# Tuning a minibinder against a Fictibacillus HPr domain

The target is an HPr domain-containing protein from Fictibacillus.

Target sequence: MKVIAKKPIYSKNAGQFVQFTSRFEEPVYVKKGEKTADGKSLLGLIALSIQPGQEIEITSSADLSGLQNQLFQSDLFENAE

Starting binder sequence: SEEELEESILAHIKAVARMAAGIGPTQRDIEDDVDKYLNSLLRQAGGKRRARRFIRRVKRRARKIIKEVMEEAALEAALQ

A model of the two together, with the target as the first chain:
């Protein structure tokens, strides 16, 4: 799943993102460029330095449609494609 | 250098701990996240012996930093 950030993913925004990803039992990974982070790790997520307009890819063995909806409804991300 | 990388990682952990002190995570929550983060870095480095020693040293230093940050934040909250 590819999405574009609408807000800096830091502070409360990063915490909210981790709340959404932590509901999955399956691993969730976040990629920005060549860097990959554990999508359930606040430190890992913030280390990606996600800024508005930047594209990330979110991957998991789980169905991420629910996560996608939460990210759009919270106004953190928008559709990349 | 390895020293520059170590200080960069520790500065990141310190900054995130300071941020987290204001938004809800406990000291234990932050310590658990550090373990996840550093283990992820170790996996990306291939889990080599040198990388394991480096990560173990960083974990030890990070726990001290987290403790100090959380104690400082608690003191400041108590003085308000």
């Amino acid at each position: 799943m590819k999405v574009i950030a609408k807000k800096p993913i830091y502070s409360k925004n990063a915490g909210q993102f981790v709340q959404f990803t932590s509901r999955f039992e399956e691993p969730v990974y976040v990629k920005k460029g060549e860097k990959t982070a554990d999508g359930k790790s606040l430190l890992g997520l913030i280390a990606l330095s996600i800024q508005p307009g930047q594209e990330i890819e979110i991957t998991s063995s789980a169905d991420l449609s629910g996560l996608q909806n939460q990210l759009f409804q919270s106004d953190l991300f928008e559709n990349a494609e | 250098s390895e020293e520059e990388l170590e200080e960069s990682i520790l500065a990141h952990i310190k900054a995130v701990a300071r941020m987290a002190a204001g938004i809800g995570p406990t000291q234990r929550d932050i310590e658990d996240d550090v373990d996840k983060y550093l283990n992820s870095l170790l996996r990306q480095a291939g889990g080599k012996r040198r990388a394991r020693r480096f990560i173990r040293r960083v974990k030890r230093r990070a726990r001290k930093i987290i403790k100090e940050v959380m104690e400082e934040a608690a003191l400041e909250a108590a003085l308000q």

All structures and binding outcomes described here are computational predictions, and none has been measured in an experiment.

## 1. Ile23Gln

The first step applies Ile23Gln to the starting design, and predicted affinity is far lower. Ile23, in the binder's first helix, rests against target Lys12, whereas the glutamine variant cannot be placed reliably on the target. Lysine has a long hydrocarbon stem beneath its charged tip, which probably suits isoleucine better than a polar amide. The starting design remains the reference, the best design so far and the basis for the next mutation.

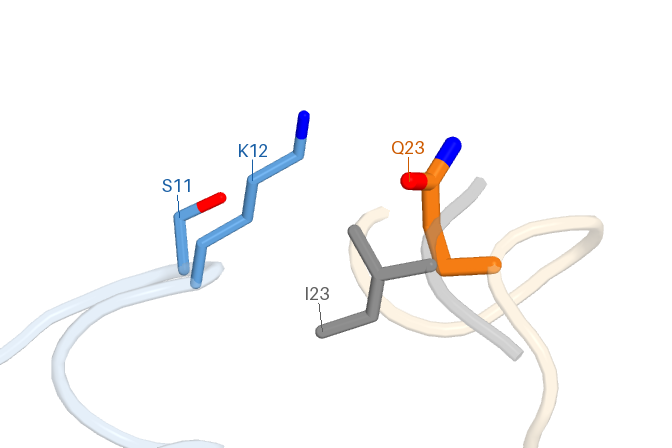
Ile23Gln overlaid on the reference pose, with the old side chain in gray, the new one in orange and target Ser11 and Lys12 in blue. Throughout, dashed lines are the polar contacts of just the one model drawn; the description keeps to bonds found in a majority of the models.

## 2. Ala15Trp

Ala15Trp, also in the first helix, has a strongly negative predicted effect. The alanine makes no lasting contact with the target, yet with tryptophan the model finds no convincing binding arrangement. A position without contacts does not necessarily have room to spare, and the large indole ring may crowd its surroundings. Ala15 stays.

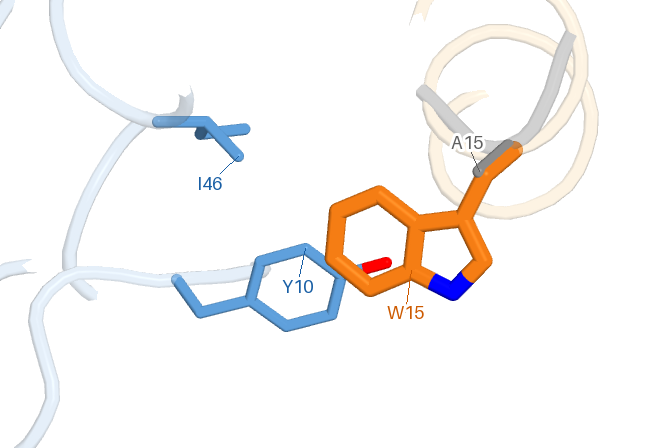
Ala15Trp overlaid on the reference pose, near target Tyr10 and Ile46.

## 3. His12Tyr

With His12Tyr, predicted affinity is lower. From the first helix, binder His12 forms a hydrogen bond to the backbone of target Leu43 and lies against Leu43, Ile46 and Ala47. The variant's placement is uncertain. Tyrosine can also form hydrogen bonds, but its hydroxyl reaches farther than histidine's ring nitrogens, so it probably cannot reproduce the geometry. The reference is unchanged.

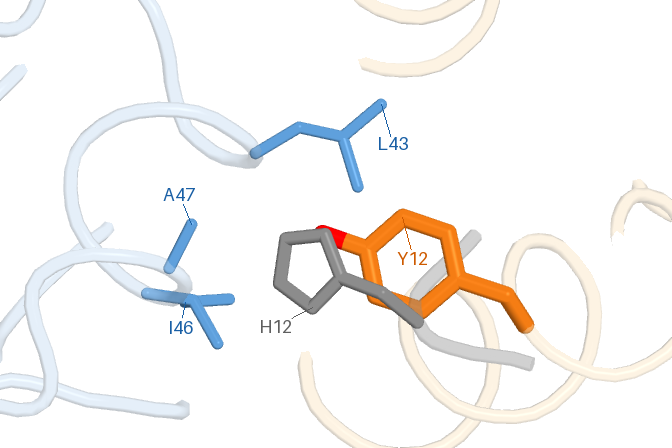
His12Tyr beside target Leu43, Ile46 and Ala47.

## 4. Tyr37Arg

In the binder's second helix, Tyr37Arg makes predicted affinity much lower. Tyr37 covers target Leu43 and Gly44, and no dependable complex emerges with arginine. Because glycine has no side chain, it leaves a shallow patch on a helix where a flat ring can settle. A flexible, charged side chain is likely a poor substitute, and the mutation is dropped.

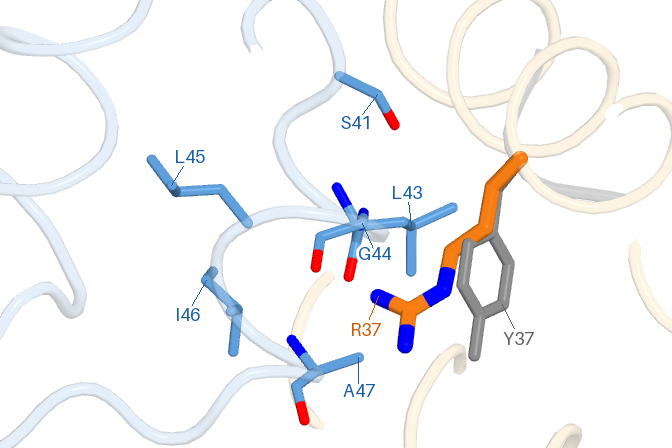
Tyr37Arg overlaid on the reference pose, with target Ser41 and Leu43 through Ala47.

## 5. Ser40Phe

Ser40Phe, farther along the second helix, has a strongly positive predicted effect. The serine has no consistent partner, while phenylalanine reaches Tyr29, Thr36, Ala37 and Asp38 on the target's strands. The ring plausibly fills a gap that serine is too small to span, burying surface beyond the patch around target Leu43. Even polar residues offer carbon atoms for this kind of packing. The variant becomes the reference.

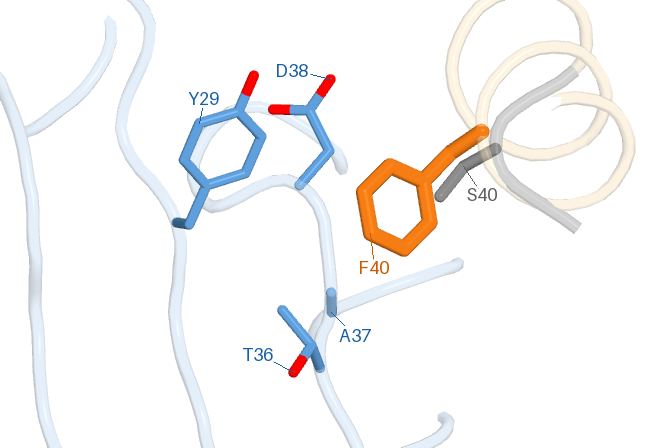
Ser40Phe with target Tyr29, Thr36, Ala37 and Asp38.

## 6. His12Ser

His12Ser gives far lower predicted affinity than the new reference. The binder loses the ring that touches target Leu43, Ile46 and Ala47, and it no longer has a well-defined position. Serine is probably too short to supply either that packing or the hydrogen bond to the Leu43 backbone. Together with the tyrosine result, this suggests that both size and hydrogen-bond geometry matter, and His12 is retained.

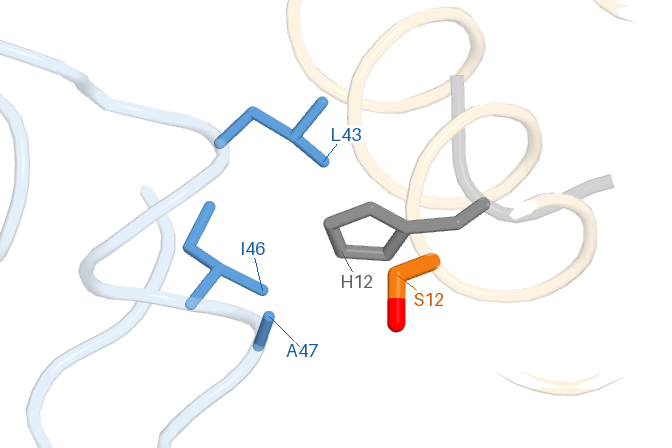
His12Ser next to target Leu43, Ile46 and Ala47.

## 7. Ile13Thr

For Ile13Thr in the first helix, the predicted effect is sharply negative. Ile13 leans on target Leu43, but the threonine variant yields no trustworthy model of the complex. Threonine keeps isoleucine's branching near the backbone while being shorter and more polar, which likely weakens the hydrophobic enclosure of that leucine. The mutation is set aside.

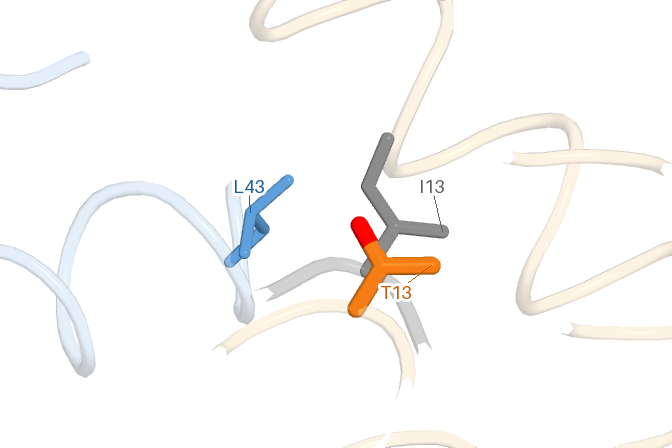
Ile13Thr beside target Leu43.

## 8. Ile13Phe

Ile13Phe puts an aromatic ring at the same position, and predicted affinity is much lower. Isoleucine's contact with target Leu43 gives way to an unresolved binding mode. Since phenylalanine is also nonpolar, hydrophobicity alone appears insufficient. The wide, rigid ring may fit badly against the target or between the binder's own helices. The reference keeps Ile13.

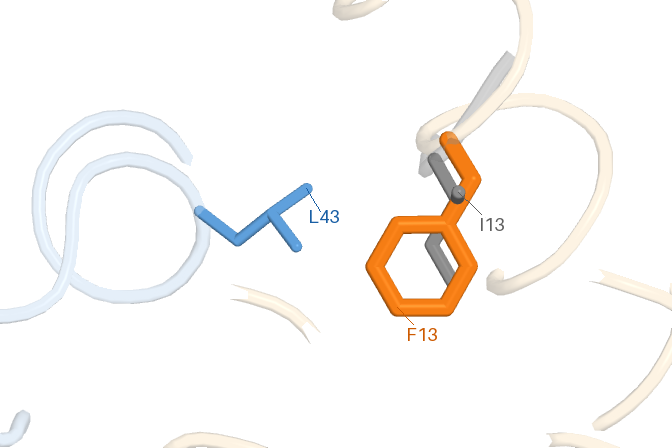
Ile13Phe overlaid on the reference pose, next to target Leu43.

## 9. Tyr37Leu

The predicted effect of Tyr37Leu is strongly negative. Without the tyrosine over target Leu43 and Gly44, the model cannot settle on where the binder sits. Leucine is chemically a reasonable partner for another leucine, but it lacks tyrosine's reach and flat face. As with arginine, the missing aromatic ring is a likely cause, and Tyr37 stays.

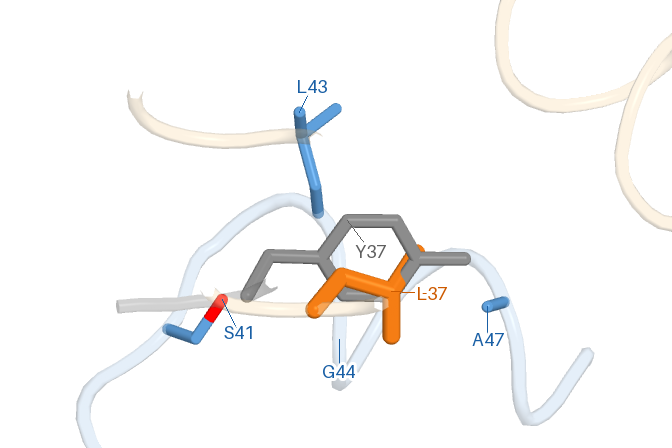
Tyr37Leu with target Ser41, Leu43, Gly44 and Ala47.

## 10. Lys36Tyr

After Lys36Tyr in the second helix, predicted affinity is far lower. Binder Lys36 only grazes target Asp38, Lys40 and Ser41, and the tyrosine variant has no clear docking position. Such light contacts do not readily explain so large a drop. Losing a positive charge near the aspartate could contribute, as could the stiff ring's bulk. The reference stands.

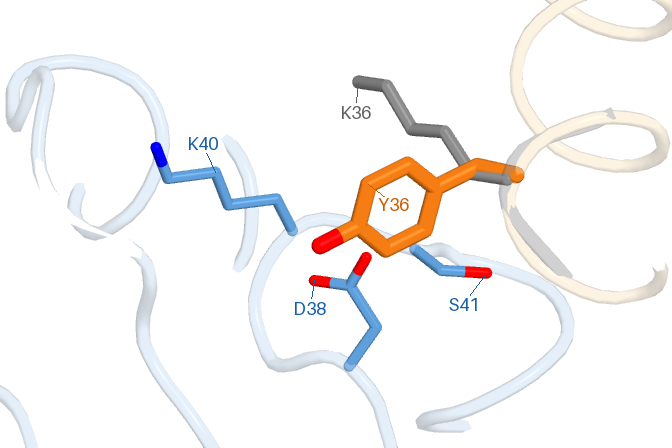
Lys36Tyr overlaid on the reference pose, near target Asp38, Lys40 and Ser41.

## 11. Lys36Arg

With Lys36Arg, predicted affinity is higher. Where lysine merely brushes target Asp38, Lys40 and Ser41, arginine sits firmly against them and forms a salt bridge with Asp38. It keeps the positive charge but carries it on a broader, farther-reaching guanidinium group, which probably pairs more easily with the carboxylate. Arg36 joins Phe40 in the reference.

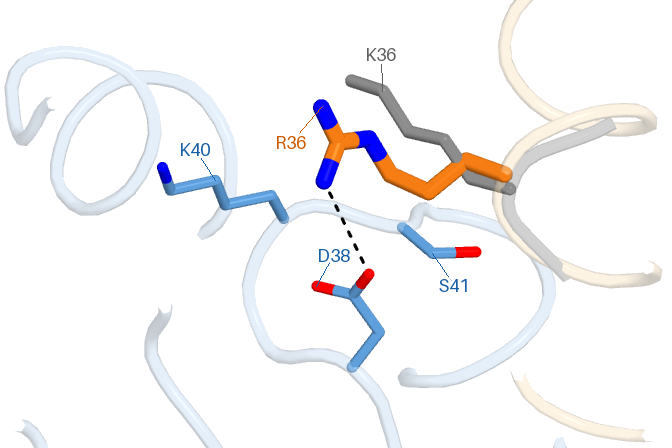
Lys36Arg with target Asp38, Lys40 and Ser41.

## 12. Tyr37Glu

This step tests Tyr37Glu, and the predicted effect is large and negative. The ring that shields target Leu43 and Gly44 is gone, and no reliable interface takes shape. Burying a carboxylate on this nonpolar patch would likely be costly. Positive, aliphatic and negative replacements all fare poorly, which points to a preference for the aromatic ring. Tyrosine is kept.

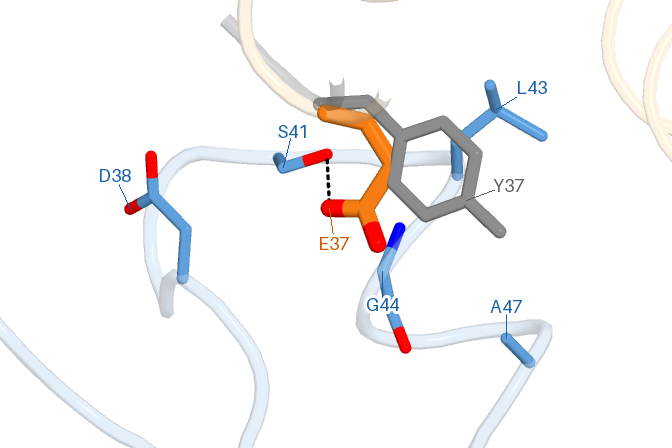
Tyr37Glu among target Asp38, Ser41, Leu43, Gly44 and Ala47.

## 13. Ile13Arg

Ile13Arg leaves predicted affinity far lower. A compact hydrophobic neighbor of target Leu43 becomes long and charged, and the binder's orientation turns uncertain. Alongside threonine and phenylalanine, this result suggests that the position needs both isoleucine's nonpolar character and something close to its shape. The mutation is not carried forward.

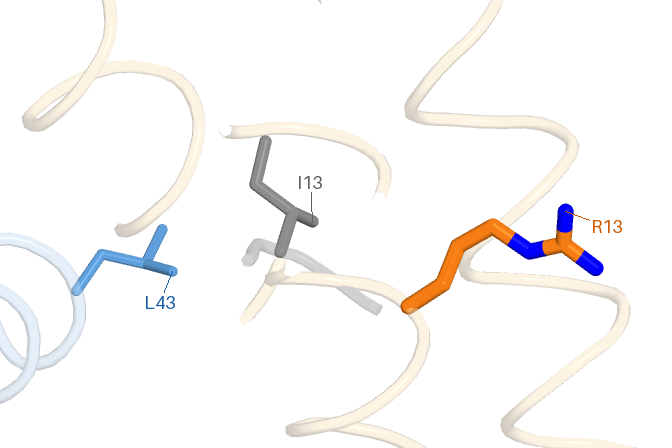
Ile13Arg overlaid on the reference pose, beside target Leu43.

## 14. Asp33Tyr

Asp33Tyr, in the second helix, has a steeply negative predicted effect. Binder Asp33 nestles against target Ser41, Leu42 and Leu43, with hydrogen bonds to Ser41 and to the backbone of the leucines. The tyrosine variant gives no credible bound structure.

Backbone NH groups at the start of a helix lack partners within that helix, and a short carboxylate is well suited to cap them. Asp33 appears to do this for the target, a role that bulky tyrosine is unlikely to fill. The aspartate stays.

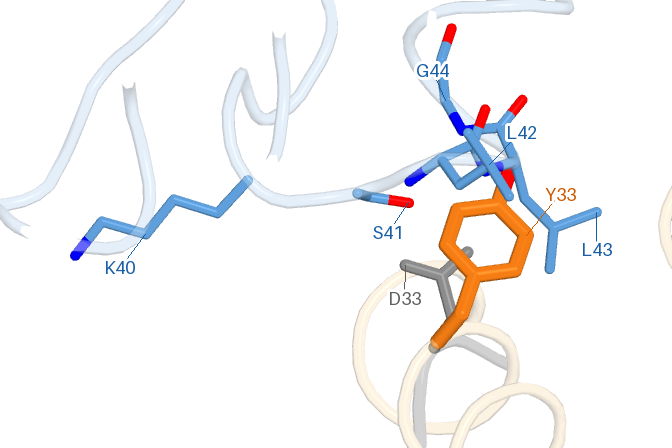
Asp33Tyr overlaid on the reference pose, with target Lys40 through Gly44.

## 15. Ala15Thr

With Ala15Thr, predicted affinity is essentially unchanged. Alanine has no stable contact, and threonine just skims target Tyr10, apparently too lightly to matter. The position seems to tolerate a small increase in size, though not the bulk of tryptophan. With no clear gain, the reference keeps Ala15.

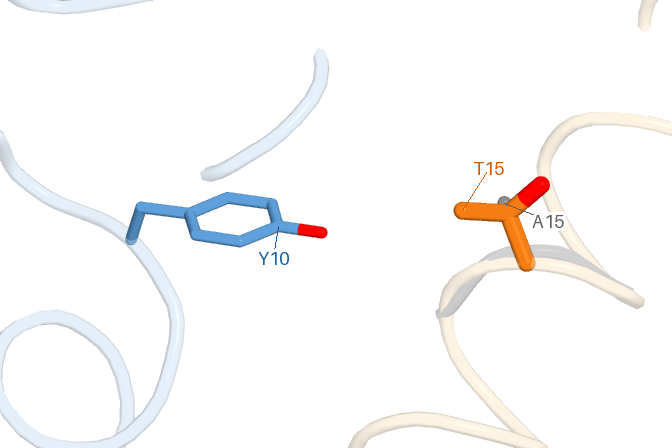
Ala15Thr near target Tyr10.

## 16. Pro25Met

Pro25Met changes the loop between the binder's first two helices, and its predicted effect is positive. Proline does not steadily engage the target, whereas methionine extends to target Leu42. Its flexible, nonpolar side chain probably buries more of that leucine, and removing proline may also let the loop adjust.

Meanwhile, binder Asp33 loses its hydrogen bond to target Ser41 and its packing against Leu43, although its hydrogen bonds to the backbone persist. The trade appears favorable overall, and Met25 enters the reference.

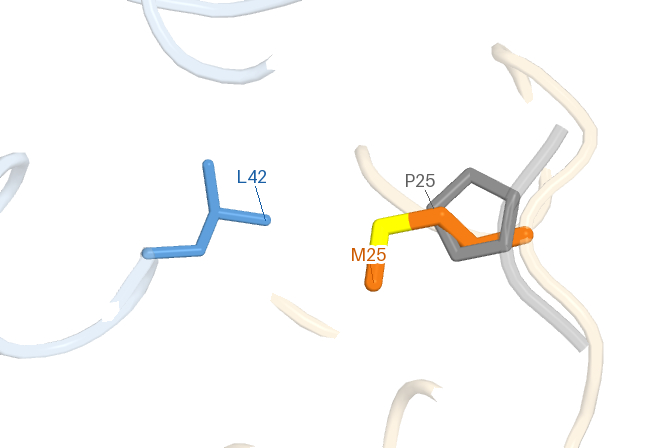
Pro25Met beside target Leu42.

## 17. Val34Ala

The predicted effect of Val34Ala, in the second helix, is roughly neutral. Valine presses against target Leu43, while the shorter alanine hardly reaches it. That contact seems to contribute little, perhaps because binder His12, Ile13, Val16 and Tyr37 already surround the same leucine. The reference retains Val34.

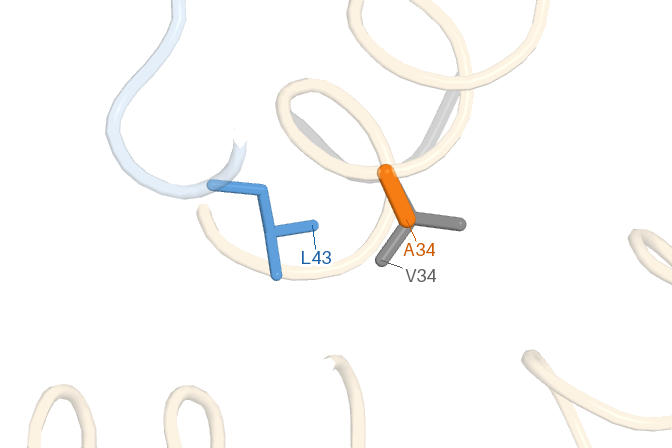
Val34Ala next to target Leu43.

## The final design and what the target favors

The best design of the series is Pro25Met/Lys36Arg/Ser40Phe. Its predicted affinity is far higher than that of the start, and its interface is modelled with confidence.

Final binder sequence: SEEELEESILAHIKAVARMAAGIGMTQRDIEDDVDRYLNFLLRQAGGKRRARRFIRRVKRRARKIIKEVMEEAALEAALQ

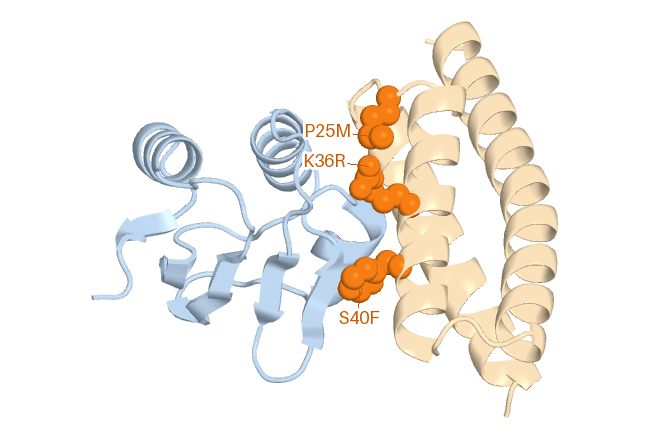
The whole final complex, with the target in pale blue, the binder in pale orange and the side chains that differ from the start as orange spheres.

The predictions favor a binder that closely wraps the target's helical patch of Leu42, Leu43, Gly44, Ile46 and Ala47. On the binder's first helix, this means histidine at position 12 for packing and a backbone hydrogen bond, and isoleucine at 13 against target Leu43. Val16 and Met19 add nonpolar contacts, though neither is varied here. On the second helix, the preferred side chains are a short carboxylate at 33, facing the start of the target helix, and an aromatic tyrosine at 37.

Around that center, predicted affinity benefits from phenylalanine at binder position 40 against the target's strands, arginine at 36 paired with target Asp38 despite the like charge of nearby target Lys40, and methionine at 25 on target Leu42. At binder position 23, nonpolar isoleucine is preferred to glutamine beside target Lys12. Binder positions 15 and 34 accept threonine and alanine, respectively, with little predicted change.

The predictions argue against bulky rings at binder positions 13, 15, 33 and 36, polar or charged side chains at 13, a larger or smaller substitute for His12, and loss of the ring at 37. They favor preserving the close fit around target Leu43 while extending well-matched side chains toward the surfaces beside it.